# Shaping a nanobody against an acyl carrier protein

One serine, set between an aspartate and a leucine at the start of a helix, marks our site. The target is an acyl carrier protein from Actinomycetes, and in this family that serine normally bears the phosphopantetheine arm. Our binder is a 126-residue nanobody.

Target: MSTIRELQEHITETYLPDVDPSELDRELDLLDSGVVDSLGVLRLIAWIDKRYGLALGNADVTLDDFRTISAISDLIDRERRPVARPM

Starting nanobody: QVQLVESGGGSVQAGGSLRLSCAASGNGIRVILAGWFRQAPGKEREGVAALNGDRGTTYYADSVKGRFTVSLDNAKNTVYLQMNSLKPEDTALYYCAALLGIRNLFTGEVRTKVYWGQGTQVTVSA

Co-folded model of the target and the binder:
Amino acid sequence: MSTIRELQEHITETYLPDVDPSELDRELDLLDSGVVDSLGVLRLIAWIDKRYGLALGNADVTLDDFRTISAISDLIDRERRPVARPM
Amino acid sequence: QVQLVESGGGSVQAGGSLRLSCAASGNGIRVILAGWFRQAPGKEREGVAALNGDRGTTYYADSVKGRFTVSLDNAKNTVYLQMNSLKPEDTALYYCAALLGIRNLFTGEVRTKVYWGQGTQVTVSA
Repeated sequence: MSTIRELQEHITETYLPDVDPSELDRELDLLDSGVVDSLGVLRLIAWIDKRYGLALGNADVTLDDFRTISAISDLIDRERRPVARPM
Repeated sequence: QVQLVESGGGSVQAGGSLRLSCAASGNGIRVILAGWFRQAPGKEREGVAALNGDRGTTYYADSVKGRFTVSLDNAKNTVYLQMNSLKPEDTALYYCAALLGIRNLFTGEVRTKVYWGQGTQVTVSA
């Protein structure tokens, strides 16, 4: 399952239970729309850390990293050990 | 090193009040977001309350609205949770989480990081 699809499923299950995950626009502004408030951002950070095995406490993140599903996916890709191979 | 330290938990009878504190220890700290979570034995963790440190806006779970108040003392980098009209169902381990901006005072570089506290127990007896 792709990261975008997993995010669509989680966000609809948690914040938009009446919306089909496939219909959730990956560019929807989750913060300005009110879908994810400040409590929701902290909750989402915890879920991402657990789900993807990230150490977000070591990462430089901003509120804009959580503004859209696409931005969250980019954050996950950025923090998933972006340098994985020796030369 | 920066860490979050909770305090203020304890035992209280139903209808009572407690005030939890979450202090961010360290230099060069700005609280961007802060919140409180709780977990009762055998249950999933749930969010309780949060605030935006820059705007001062607050958010609450429906189960605690009108009874709990979250606040921030920027001078002490301490987040509080005032819990009034406590019920046995509020019994849980309470812990804070925060998105903190950390400025290196020698280089001026700012990093923003997520921190979790270790938790403080709240027990409400009938």

Numbering runs sequentially along each chain, with no antibody scheme, so the target's serine is Ser38. Every structure and outcome here is a model's prediction, untested by experiment. Each round edits the baseline, meaning the best nanobody so far, and is compared with it.

## CDR1 and the target's Leu63

Is Ile32 to Glu in CDR1, together with Ala97 to Ser in CDR3, a predicted upgrade? No, more of a sidegrade. Ile32 rests against the target's Leu63, whereas glutamate finds no stable partner. Position 97 only grazes the target's Leu42 either way, and the binder's Thr112 loses its backbone hydrogen bond to the target's Asp60. The baseline stays.

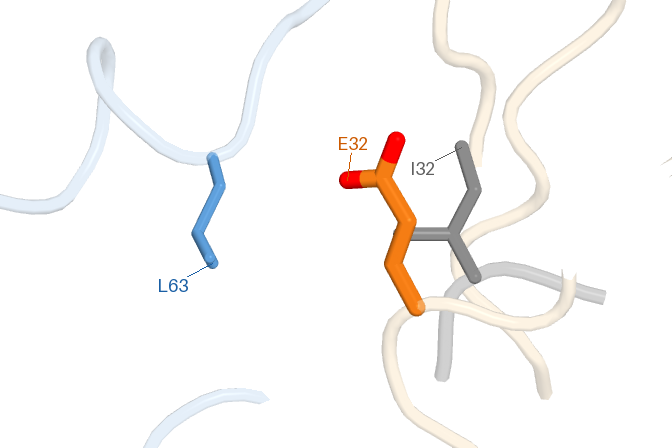
Ile32 to Glu near Leu63, with the old side chain gray, the new one orange and the target's residues blue. Each close-up shows one of several predicted models, with close polar atoms joined by dashes; the text follows the consensus of the predictions, so the two can differ.

Would Ile32 to Thr, alone, be a gain or a loss for predicted binding? Neither one, so it is not kept. Threonine also lets go of the target's Leu63. With both replacements tolerated, that hydrophobic contact appears dispensable.

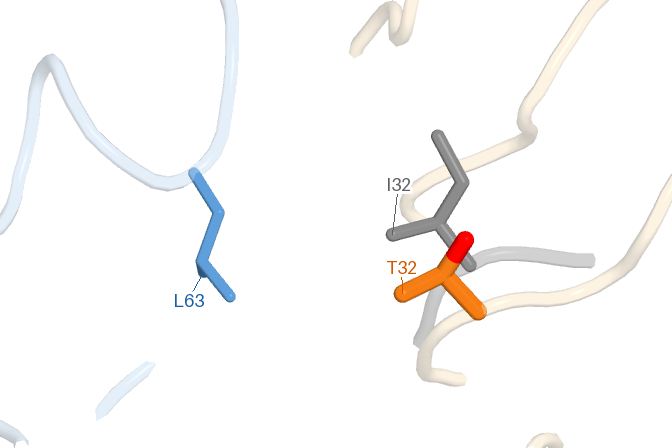
Ile32 to Thr, with the target's Leu63.

## Where the target's loops meet its helices

What is your verdict on Tyr59 to Gln in CDR2: a help, a hindrance, or neither? A large help, the model predicts. Tyrosine lies against the target's Asp37 and Ser38. Glutamine keeps the Asp37 contact and hydrogen-bonds to the backbone of Ser38. The first turn of a helix has unpaired backbone groups, which probably suit a flexible, neutral amide. The binder's Ile32 contact with Leu63 and Thr112 bond to Asp60 both lapse, yet Gln59 joins the baseline.

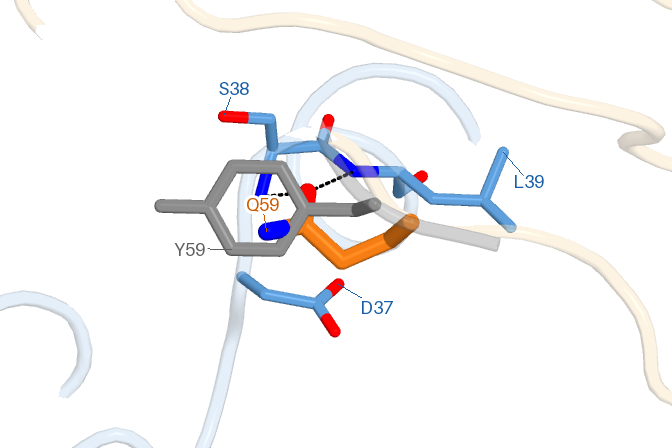
Tyr59 to Gln beside the target's Asp37, Ser38 and Leu39.

With Thr112 to Ser and Lys113 to Arg in CDR3, should the nanobody bind less or more avidly? More avidly, by prediction. Serine keeps threonine's backbone-to-backbone bond with the target's Val61 and its contact with Thr62, though it fits less closely against Val61. Lys113 only skims this target loop, while arginine forms a salt bridge with Asp60 and bonds to the backbone of Asn58. Its long, broad guanidinium tip is a plausible explanation, but the edits come together, and both are carried forward.

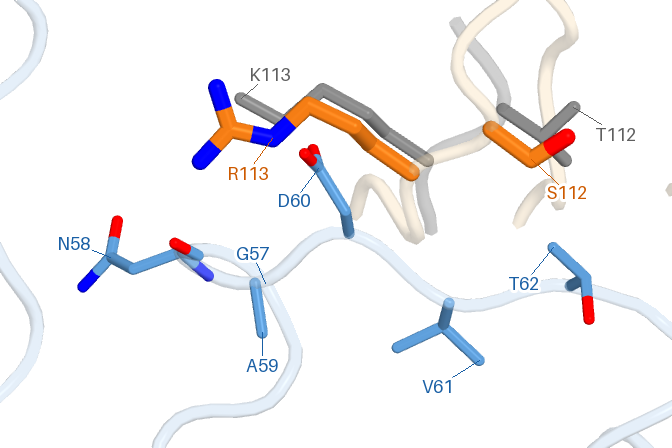
Lys113 to Arg and Thr112 to Ser along the target's loop from Gly57 to Thr62.

## Around the target's Ser38

Is Leu51 to Ile with Asn52 to Gln, both in CDR2, an upgrade? No, a predicted downgrade. Both original residues brush the target's Ser38. Ile51 loses touch, while Gln52 gains a hydrogen bond to it. Elsewhere, the binder's Ile32 regains Leu63, Leu33 shifts from Leu63 to Leu42, and Arg113 loses its Asn58 bond and its snug fit against Asp60. A new hydrogen bond may not repay disturbances elsewhere. The baseline stays.

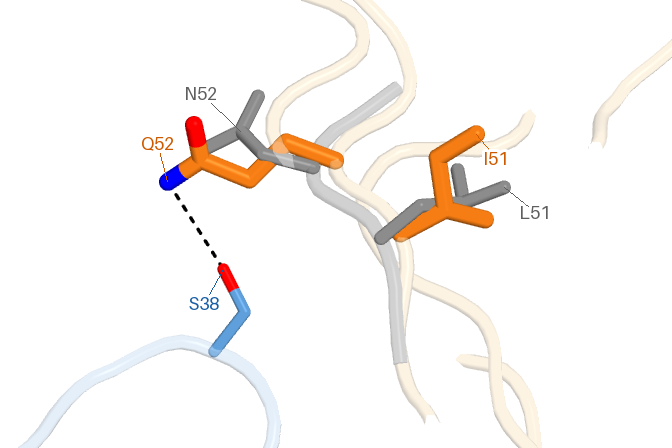
Asn52 to Gln and Leu51 to Ile, with the target's Ser38.

Would Leu33 to Ile in CDR1, with Arg55 to Glu in CDR2, be a gain or a loss? A predicted gain. Leucine touches the target's Ser38, Val41 and Leu63. Isoleucine keeps Ser38 and Val41 but trades Leu63 for Leu42, so its branched shape may fit the helix face better. Position 55 has no lasting target contact in either form, though we cannot exclude a contribution from it. The binder's Arg113 gives up its Asn58 bond, and both edits enter the baseline.

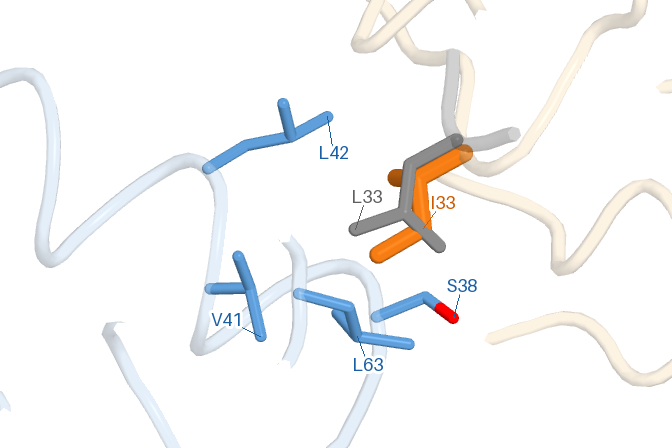
Leu33 to Ile among the target's Ser38, Val41, Leu42 and Leu63.

## The target's aspartates and their neighbors

How would you judge Leu99 to Arg with Arg111 to Glu in CDR3: help, hindrance, or neither? A large hindrance, by prediction, and the pair is dropped. The model cannot place this variant reliably, so we have only the old contacts to reason from. Leu99 covers the target's Val61 and Leu63, and Arg111 forms a salt bridge with Asp60. Putting a charge against hydrophobic residues, or one acid beside another, could each do the damage.

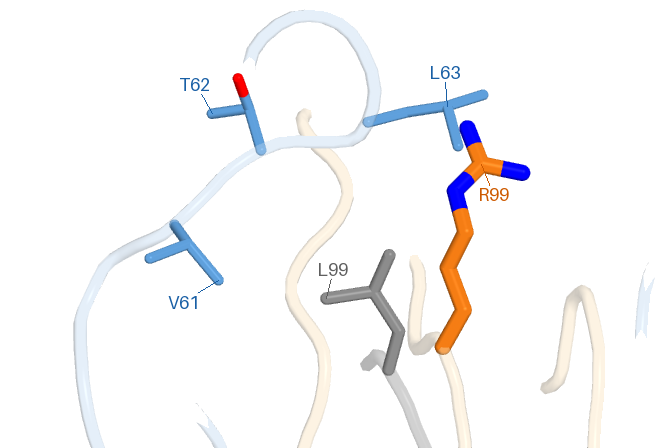
Leu99 to Arg near the target's Val61, Thr62 and Leu63.

Should Ala34 to Phe in CDR1, with Gln59 to Glu, bind less or more avidly? Less avidly, the model says. Position 34 hardly reaches the target's Leu42, whatever its size. In the current baseline, Gln59 bonds to the backbone of both Ser38 and Leu39. Glutamate loses those bonds and brings negative charge close to the target's Asp37. The binder's Gly47 backbone bond to Arg43 and Arg113 contact with Ala59 also go. Repulsion is a likely cause, though Phe34 may contribute. Neither edit stays.

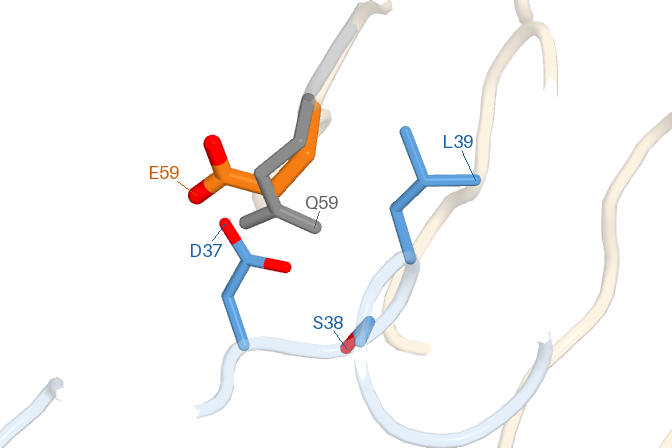
Gln59 to Glu beside the target's Asp37, Ser38 and Leu39.

Is Asn52 to Ser with Ser112 to Asn an upgrade? No, a computed downgrade, so we keep the baseline. Ser52 grazes the target's Ser38 as asparagine does. Asn112 retains the Val61 and Thr62 contacts and adds a backbone bond to Asp60, and the binder's Ile32 regains Leu63. But Arg111 and Arg113 both lose their salt bridges to the target's Asp60, and Gly47 loses its bond to Arg43. Those losses seem to outweigh the additions.

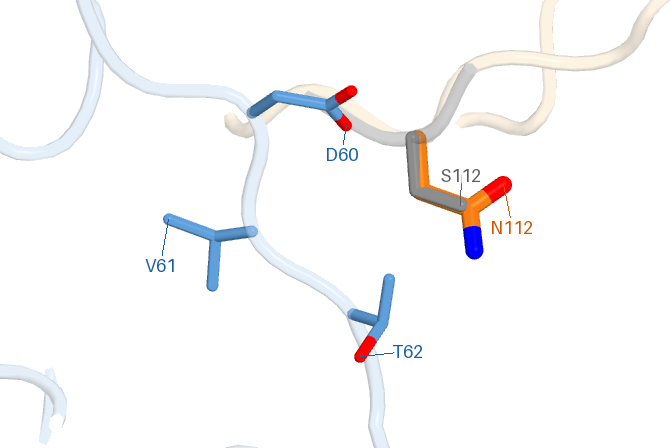
Ser112 to Asn beside the target's Asp60, Val61 and Thr62.

## The face of the target's helix

Would Ile33 to His be a gain or a loss? A large predicted loss, and it is rejected. Histidine still touches the target's Ser38, Val41 and Leu42, and it adds a hydrogen bond to Ser38. The binder's Asn52 also bonds to Ser38, while Arg113 leaves Ala59. These contacts hardly explain the drop. Perhaps burying a polar ring against valine and leucine costs more than the bonds return.

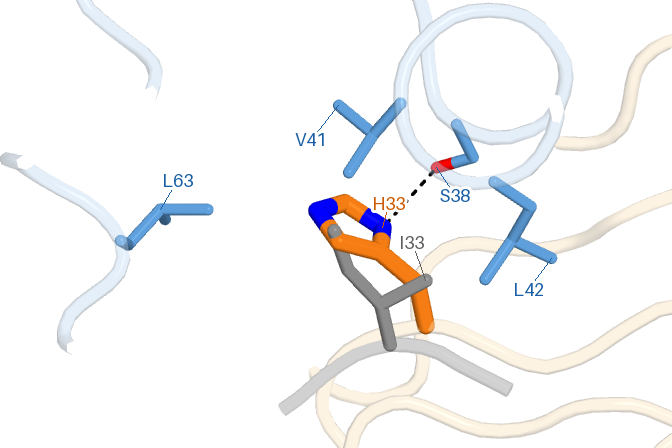
Ile33 to His among the target's Ser38, Val41, Leu42 and Leu63.

Do Ile33 to Leu and Arg113 to Tyr help, hinder, or do neither? They hinder, in the model. Leucine swings back from the target's Leu42 to Leu63. Tyrosine lies against the target's Ala59 and Asp60 but, being uncharged, cannot keep arginine's salt bridge. The binder's Gly47 bond to Arg43 disappears too. Either edit could be responsible, and neither is kept.

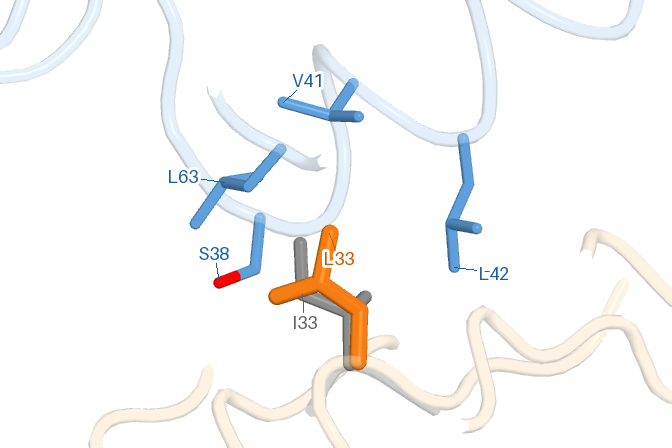
Ile33 to Leu, with the target's Ser38, Val41, Leu42 and Leu63.

Should the Leu51 to Trp variant bind less or more avidly? Less avidly, by prediction, so Leu51 stays. Leucine brushes the target's Ser38, while tryptophan makes no sustained contact. The binder's Asn52 gains a bond to Ser38, but Gln59 loses its hold on Leu39, and Gly47 its bond to Arg43. The bulky ring may act indirectly, by shifting CDR2.

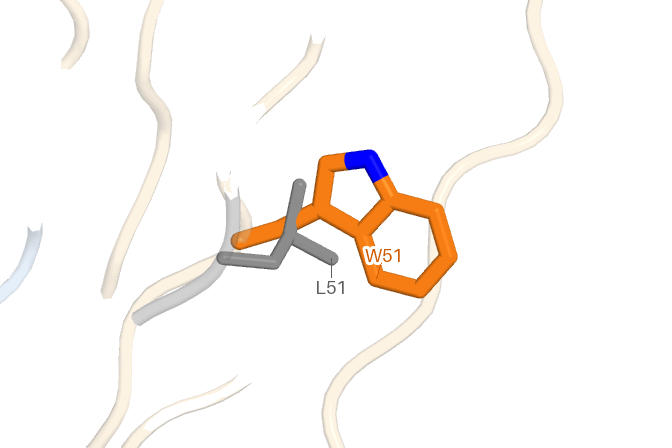
Leu51 to Trp, with no target residue near enough to be drawn.

## The binder's strands opposite the target's helix and loop

Is Ala50 to Val in CDR2, with Ser112 to Phe, an upgrade? No, a large predicted downgrade, and both are discarded. No trustworthy arrangement of the complex emerges. In the baseline, Ala50 nestles against the target's Ser38 and Leu39, and Ser112 pairs its backbone with Val61. Extra bulk at either close approach could hold the proteins apart.

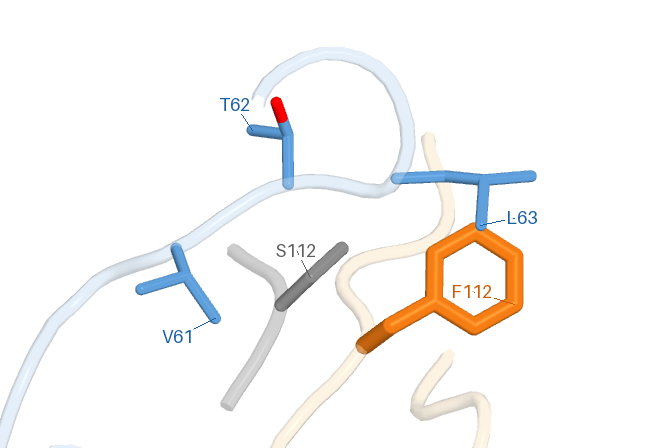
Ser112 to Phe near the target's Val61, Thr62 and Leu63.

Would Gly35 to Ser in CDR1, with Leu51 to Ile, be a gain or a loss? A large loss, the model predicts. Serine presses on the target's Leu42, which glycine scarcely touches, and Ile51 again leaves Ser38. The binder's Ile32 regains Leu63, but Ile33 loses Ser38, Gln59 slips from Leu39, and Gly47 loses its Arg43 bond. Crowding at position 35 is possible, though Ile51 also appears in an earlier setback. The baseline stays.

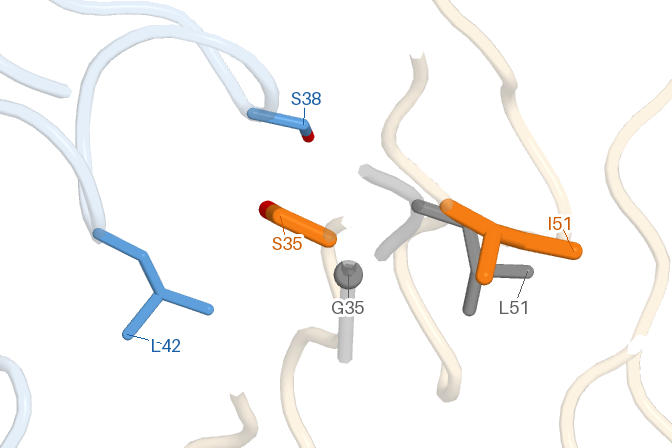
Gly35 to Ser and Leu51 to Ile, with the target's Ser38 and Leu42.

What is your verdict on Asn52 to Gln with Val114 to Arg in CDR3? A large predicted hindrance, so neither is adopted. The variant's position on the target is too uncertain to read new contacts. In the baseline, Asn52 skims the target's Ser38, while Val114 sits against Ile45 and Val61, a greasy spot ill suited to a long, charged side chain. That makes arginine a suspect, although the earlier Gln52 variant also fares worse than its baseline.

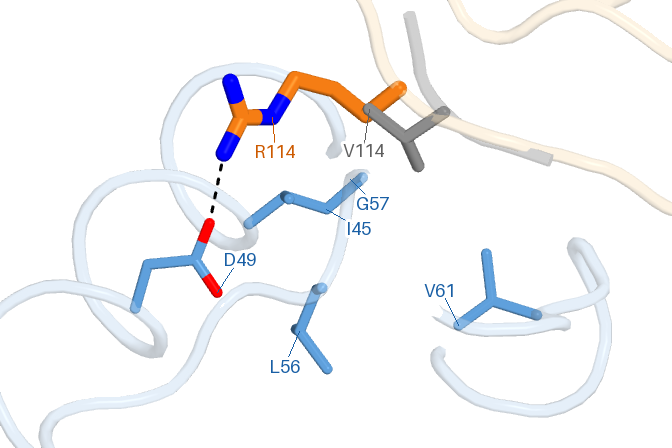
Val114 to Arg among the target's Ile45, Asp49, Leu56, Gly57 and Val61.

Should Gly35 to Asp, alone, bind less or more avidly? Far less avidly, by prediction, and it is set aside. Aspartate pushes against the target's Leu42, as serine does. The binder's Val114 gains contact with Leu42, but Ser112 leaves Thr62 and Arg113 leaves Ala59. Both replacements fit the idea that glycine leaves room for Leu42, and that a polar group is unwelcome there.

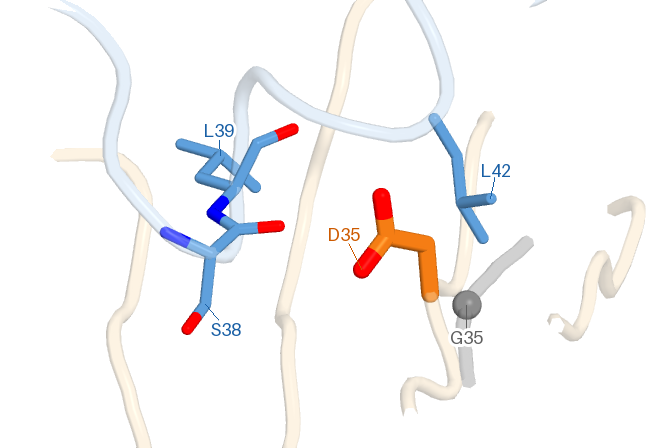
Gly35 to Asp near the target's Ser38, Leu39 and Leu42.

## What this target wants from a binder

The best design overall carries Leu33 to Ile, Arg55 to Glu, Tyr59 to Gln, Thr112 to Ser and Lys113 to Arg. It is predicted to bind far better than the starting nanobody, and its interface is modelled with confidence.

Final nanobody: QVQLVESGGGSVQAGGSLRLSCAASGNGIRVIIAGWFRQAPGKEREGVAALNGDEGTTQYADSVKGRFTVSLDNAKNTVYLQMNSLKPEDTALYYCAALLGIRNLFTGEVRSRVYWGQGTQVTVSA

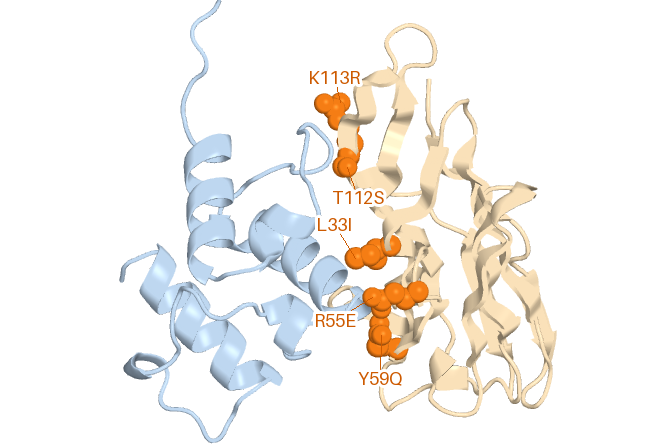
The whole final complex, with the target pale blue, the binder pale orange and the side chains that differ from the start as orange spheres.

At the target's Asp37, Ser38 and Leu39, the predictions favor a neutral amide that bonds to the backbone, the binder's Gln59, with small Ala50 nearby. Over the target's Val41, Leu42, Ile45, Val61 and Leu63, they favor hydrophobic cover from the binder's Ile33, Leu99 and Val114, with Gly35 leaving space. At the target's Asp60, they favor positive charge from the binder's Arg111 and Arg113, flanking a small Ser112 whose backbone pairs with Val61.

The binder's framework completes the modelled interface, though no round edits these residues. Phe37 and Trp116 lie against the target's helix, Gly47 bonds to its Arg43, and Glu44 pairs with its Lys50.

The predictions argue against acids facing the target's aspartates, polar or charged groups on its hydrophobic patch, and extra bulk at binder positions 35 and 51, and perhaps 50 and 112. Some of these warnings rest on paired edits and are less certain. Binder position 32 appears forgiving, and an added hydrogen bond is favored only when the surrounding fit holds up.